Student: What surface does the binder cover on this target, a zinc finger CGNR domain-containing protein from Actinomycetes?

The target sequence is: MELVLDFLNTVDVEQHADVLDDPVLWQAWLAERGLEPGDPEHVRAVRDGLRGLVGGAAAPPPPGSDVRVEVVDGMARLVAGKVSGAVLAAVSRLVVLGDWERMKICPADECQWAFFDRSRNRSRTWCSMQVCGNREKARAWRERARLS

The starting minibinder is: NKELLELVRKAYKVSKADFNTAEKKILHGIDDDSEEARKEVERKVKELRKEKKKVTAIFEKLLKELEKEYELQ

Tutor: It covers a stretch of target helix around V24, L25 and A28, the acidic D12, E14, D22 and E32, the strand residue W113, and a loop and helix from R124 to Q130. The binder's first helix makes most of the contacts. All structures and binding effects here are computed, not measured.

Student: What happens with V14Q and H28Y in that first helix?

Tutor: Predicted affinity decreases sharply. Binder V14 rests against target A28, and binder H28 against target W113 and C127. The variant has no reliable pose, so neither new side chain can be singled out.

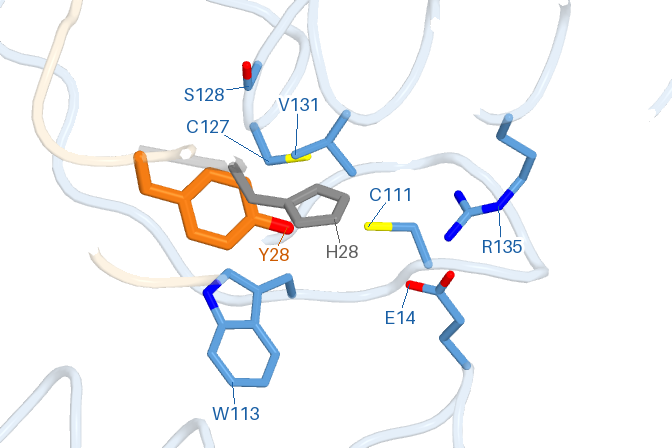
H28Y is shown near target W113 and C127, with the old side chain gray, the new one orange and target residues blue. Here and below, any dashes link polar atoms that lie close in one sampled model; the text counts only contacts that most of the models share.

Student: What about V14W with A17I?

Tutor: This variant is predicted to bind much more weakly, and its placement is uncertain. The small binder residues V14 and A17 fit against target A28 and L25, so larger ones may crowd the helices apart.

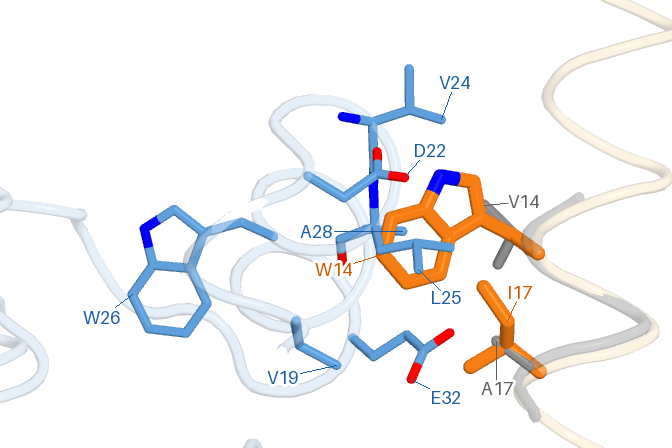
V14W and A17I are laid onto the earlier design's pose, near target L25 and A28.

Student: And K24H with L27M?

Tutor: The pair is predicted to be harmful. Binder K24 forms salt bridges with target D12 and E14. Histidine, usually neutral, still touches target W113 but replaces those bridges with a hydrogen bond to D12. Methionine reaches target V131, while the backbone hydrogen bond to target S128 disappears. Lost charge pairing is a plausible cost.

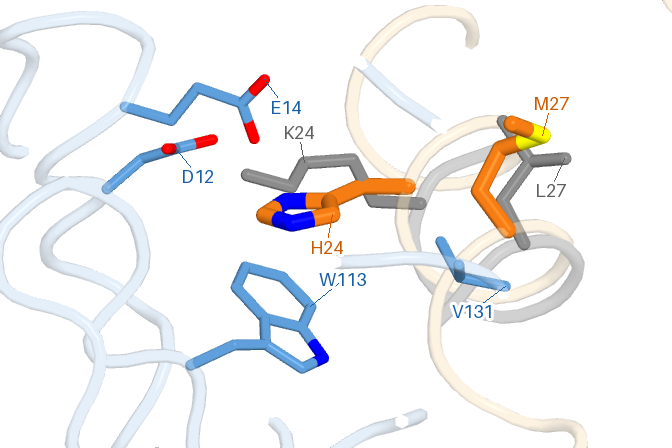
K24H and L27M appear with target D12, E14, W113 and V131.

Student: How do K10F and H28F fare?

Tutor: Predicted affinity falls steeply. Binder F10 lies against target V24 as lysine does, and binder F28 adds target S128 and V131 to histidine's contacts. Binder D31 also comes near target D117, a possible repulsion, but the contacts hardly explain so large a loss.

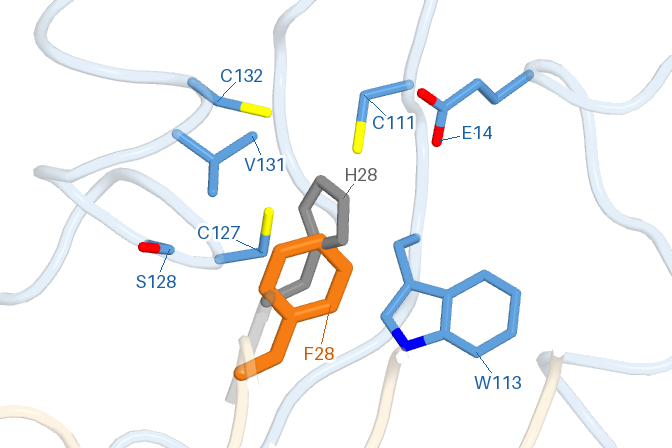
H28F is shown with target W113, C127, S128 and V131.

Student: What do V14E and L27M do?

Tutor: They are predicted to be very harmful, and no dependable pose emerges. Glutamate puts a charge where valine meets the nonpolar target A28, which may be costly, though the methionine could contribute.

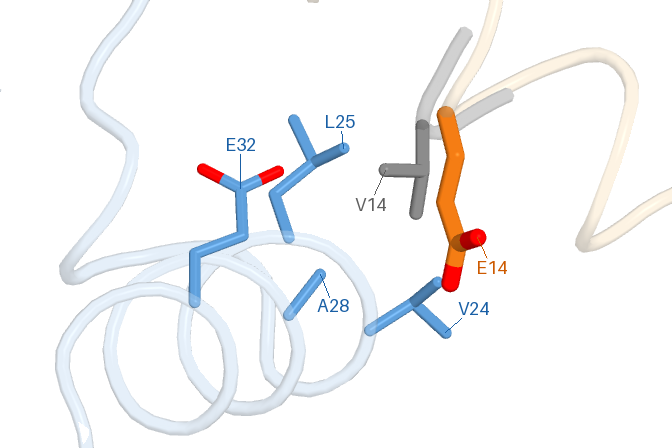
V14E appears near target V24, L25, A28 and E32.

Student: What about A17G with L27Q?

Tutor: Much weaker binding is predicted. Glycine loses alanine's contact with target L25, and its flexibility tends to destabilize helices. Glutamine only grazes target S128 and V131, without the earlier backbone hydrogen bond to S128.

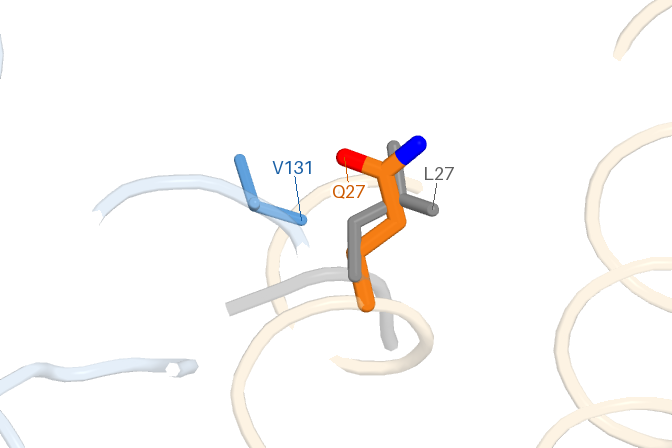
L27Q is shown beside target V131.

Student: And K13F, with D33N in the binder's loop?

Tutor: Predicted affinity drops a long way. Phenylalanine keeps lysine's packing against target D22, V24 and L25 but cannot form its salt bridge with D22. Asparagine loses only a faint contact with target Q130, so the missing bridge is the likelier cause.

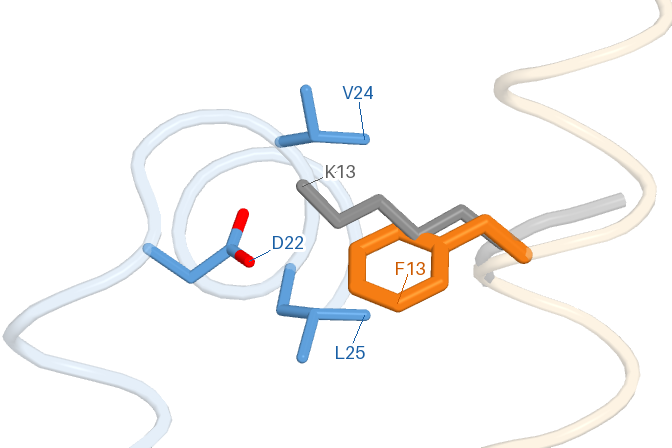
K13F appears with target D22, V24 and L25.

Student: What comes of D18N and K25N?

Tutor: Predicted affinity increases, and this becomes the working design. Binder D18 sits near the like-charged target E32, whereas neutral asparagine hydrogen-bonds to it. Binder K25 pairs with target E2 and D6 but lies close to positive target R33; asparagine instead hydrogen-bonds to target W113, which binder T21 now touches too. Trading two repulsions for hydrogen bonds may outweigh the lost salt bridges.

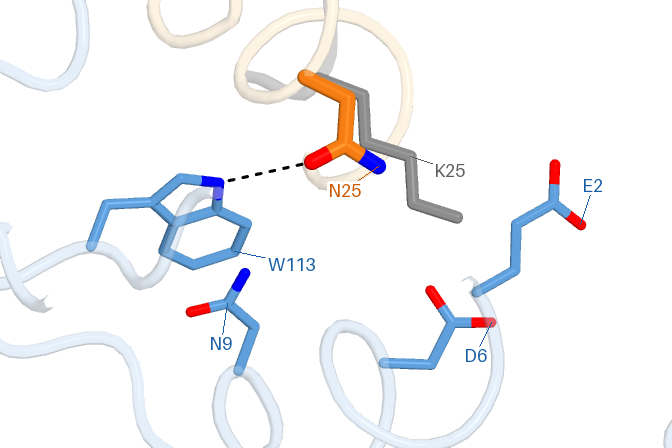
K25N is shown with target E2, D6, N9 and W113.

Student: From that working design, what do A17G and L27F do?

Tutor: The variant is predicted to bind far more weakly. Glycine again gives up target L25, and phenylalanine only brushes target C127 and S128, losing the backbone hydrogen bond. New contacts with target D12 and F115 appear, but binder T21 leaves target W113, binder H28 leaves target V131, and binder D31 loses its salt bridge with target R124.

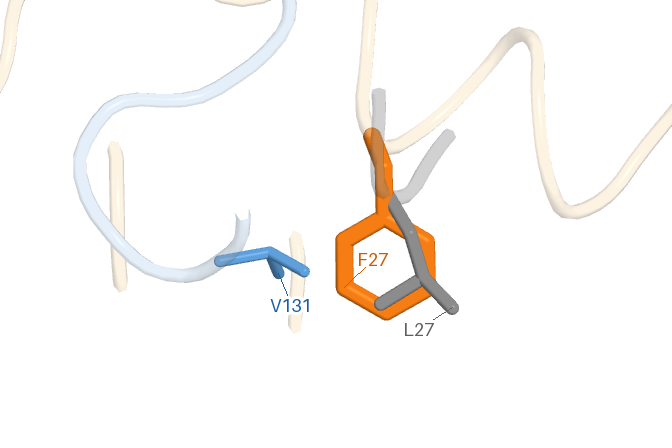
L27F appears beside target V131.

Student: How about K24R with I30F?

Tutor: Together they are predicted to be harmless, with no clear gain, so the working design stays. Arginine preserves the salt bridges to target D12 and E14 and adds a hydrogen bond to the backbone of target C111. In the loop, phenylalanine skims target R124 and C127, and the backbone hydrogen bond to R124 goes. These effects may cancel.

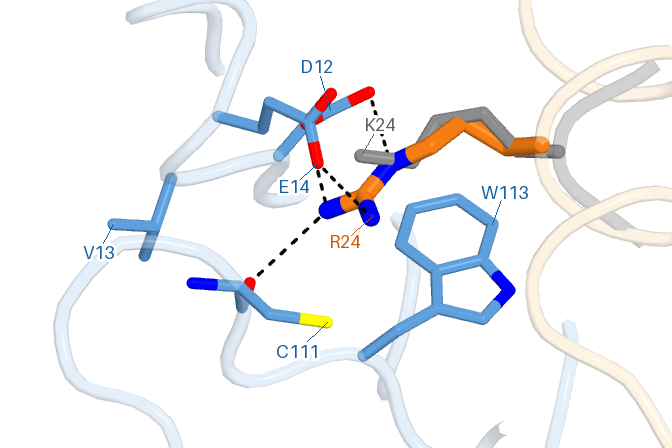
K24R is shown with target D12, E14, C111 and W113.

Student: What happens with L27G and G29A?

Tutor: Predicted affinity decreases. Binder G27 retains the backbone hydrogen bond to target S128, and binder A29 grazes target R124 much as glycine does, though no longer C127. Such small differences explain little; altered flexibility where helix meets loop might matter.

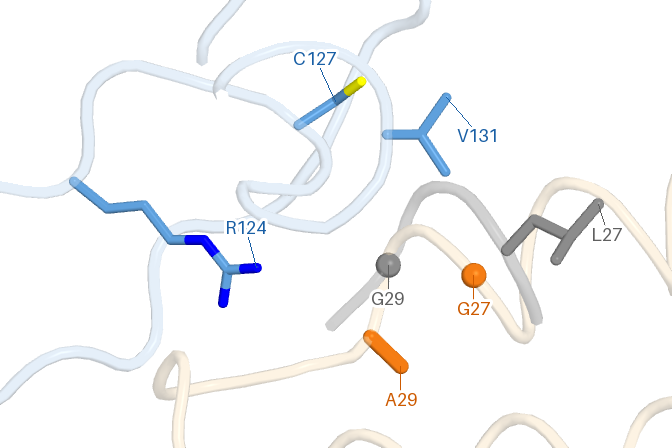
L27G and G29A appear with target R124, C127 and V131.

Student: And N25A with D32E?

Tutor: This pair is predicted to be strongly harmful. Alanine cannot make asparagine's hydrogen bond to target W113, and glutamate loses a marginal contact with target Q130. Binder T21 also leaves W113, and binder D31 loses its bridge to target R124. That suggests binder N25 helps seat the helix, though D32E may share the cost.

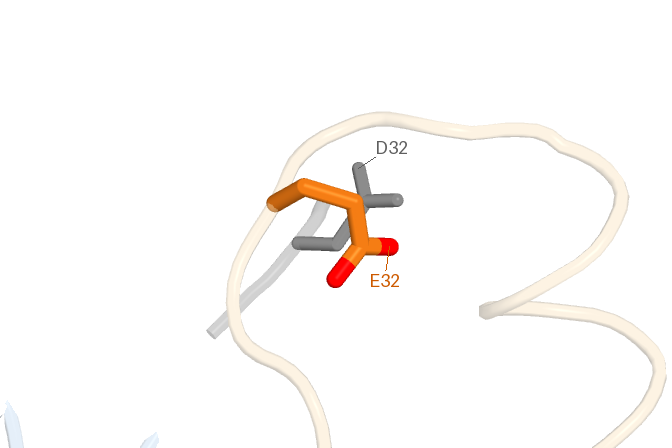
D32E is shown, with no target residue close enough to be drawn.

Student: What about V14I, with V41I in the binder's second helix?

Tutor: Weaker binding is predicted. Binder I14 touches target V24 as well as A28, while position 41 stays at the fringe of target Q130. No contact is lost to explain this, although even an extra methyl group might crowd position 14.

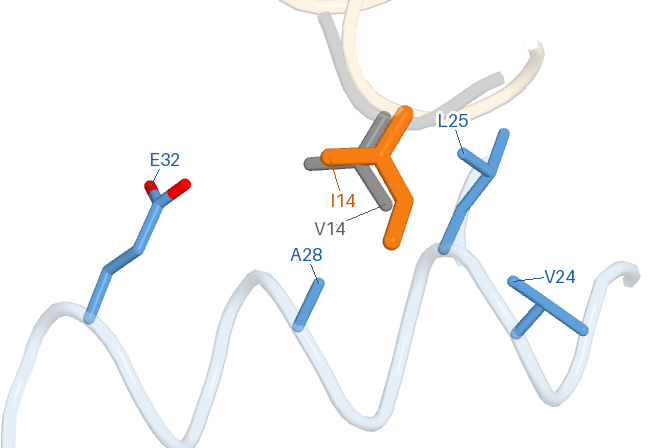
V14I appears with target V24, L25 and A28.

Student: How do K13R and K24H fare?

Tutor: Predicted affinity decreases greatly. Arginine keeps the bridge to target D22 and contact with target V24, but loses target L25. Histidine again exchanges the bridges to target D12 and E14 for a hydrogen bond to D12. Binder H28 gains contacts with target E14 and C111, and binder N25 packs against target W113, apparently without compensating.

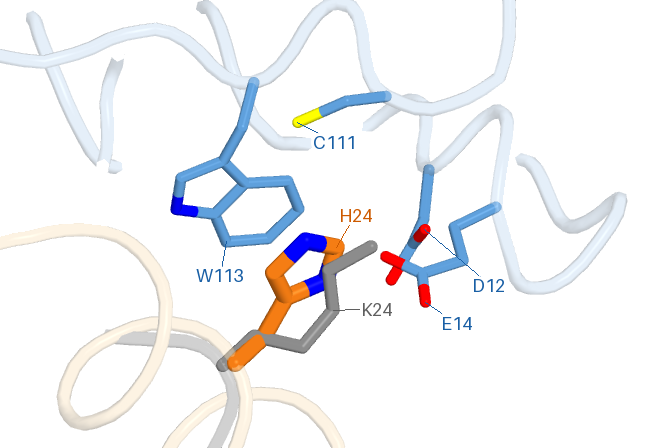
K24H is shown with target D12, E14, C111 and W113.

Student: What do G29N and R38F do?

Tutor: The variant is predicted to bind more tightly and becomes the working design. Where glycine only skims target R124 and C127, asparagine lies against target F115 and hydrogen-bonds to the backbone of target F116. In the second helix, phenylalanine keeps arginine's contact with target Q130 and adds the nonpolar target V131. Binder D31 switches its salt bridge from target R124 to R118, and binder L27 loses its hydrogen bond to target S128. Either mutation, or both, could supply the gain.

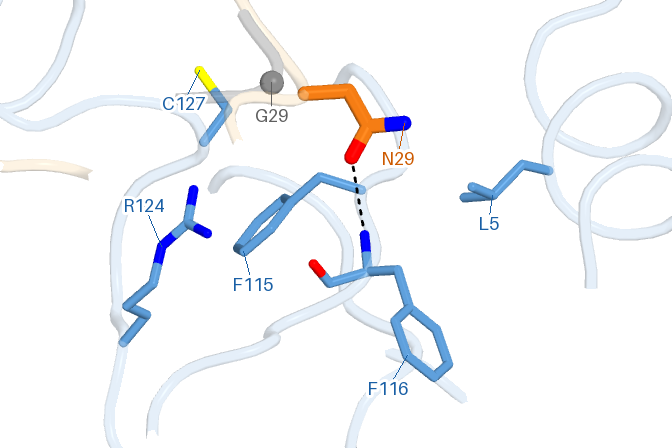
G29N appears with target F115, F116, R124 and C127.

Student: And N29G with D33L, on that background?

Tutor: These are predicted to be harmful. Glycine forfeits target F115 and F116. Binder D33 touches target S128 and M129 and hydrogen-bonds to the M129 backbone, while leucine holds no lasting contact. The pose shifts, with binder F38 leaving target V131 and binder N25 no longer packing against target W113. The polar loop probably helps position the binder.

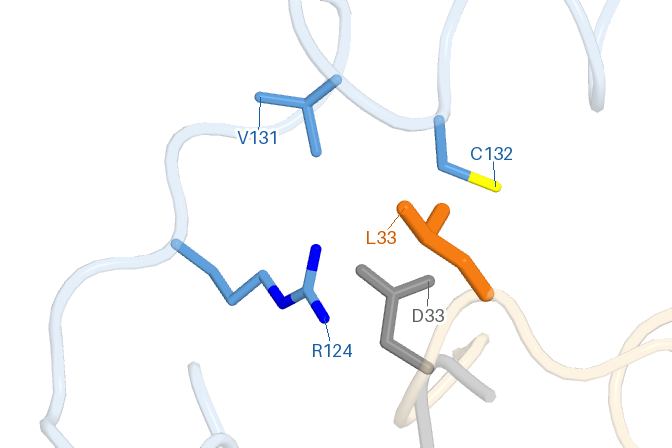
D33L is shown near target R124, V131 and C132, with the old binder laid onto the new pose.

Student: Which design is best overall?

Tutor: The one carrying D18N, K25N, G29N and R38F. It is predicted to bind far more tightly than the start, with a confidently modelled interface.

Its sequence is: NKELLELVRKAYKVSKANFNTAEKNILHNIDDDSEEAFKEVERKVKELRKEKKKVTAIFEKLLKELEKEYELQ

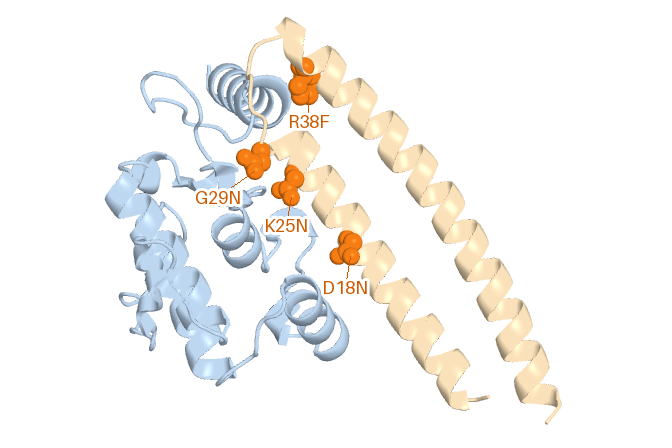
The final complex shows the target in pale blue, the binder in pale orange and the changed side chains as orange spheres.

Student: So what does this target want from a binder?

Tutor: Mutations come in pairs, so single-position preferences are inferences. Along the binder's first helix, the predictions favor lysine at 13 for target D22, and lysine or arginine at 24 for target D12 and E14. They favor compact, nonpolar V14 and A17 against target A28 and L25, neutral N18 beside target E32, and N25 and H28 against target W113, with binder L27 on target V131.

Beyond that helix, they favor binder N29 reaching target F115 and F116, binder D31 pairing with target R118, binder D33 bonding to the target M129 backbone, and aromatic binder F38 over target Q130 and V131.

They argue against losing the positive charges at binder positions 13 and 24, enlarging 14, putting glycine at 17, replacing L27 or H28 with the side chains seen here, or stripping the polar groups from 25, 29 and 33. Extra contacts alone do not ensure tighter predicted binding.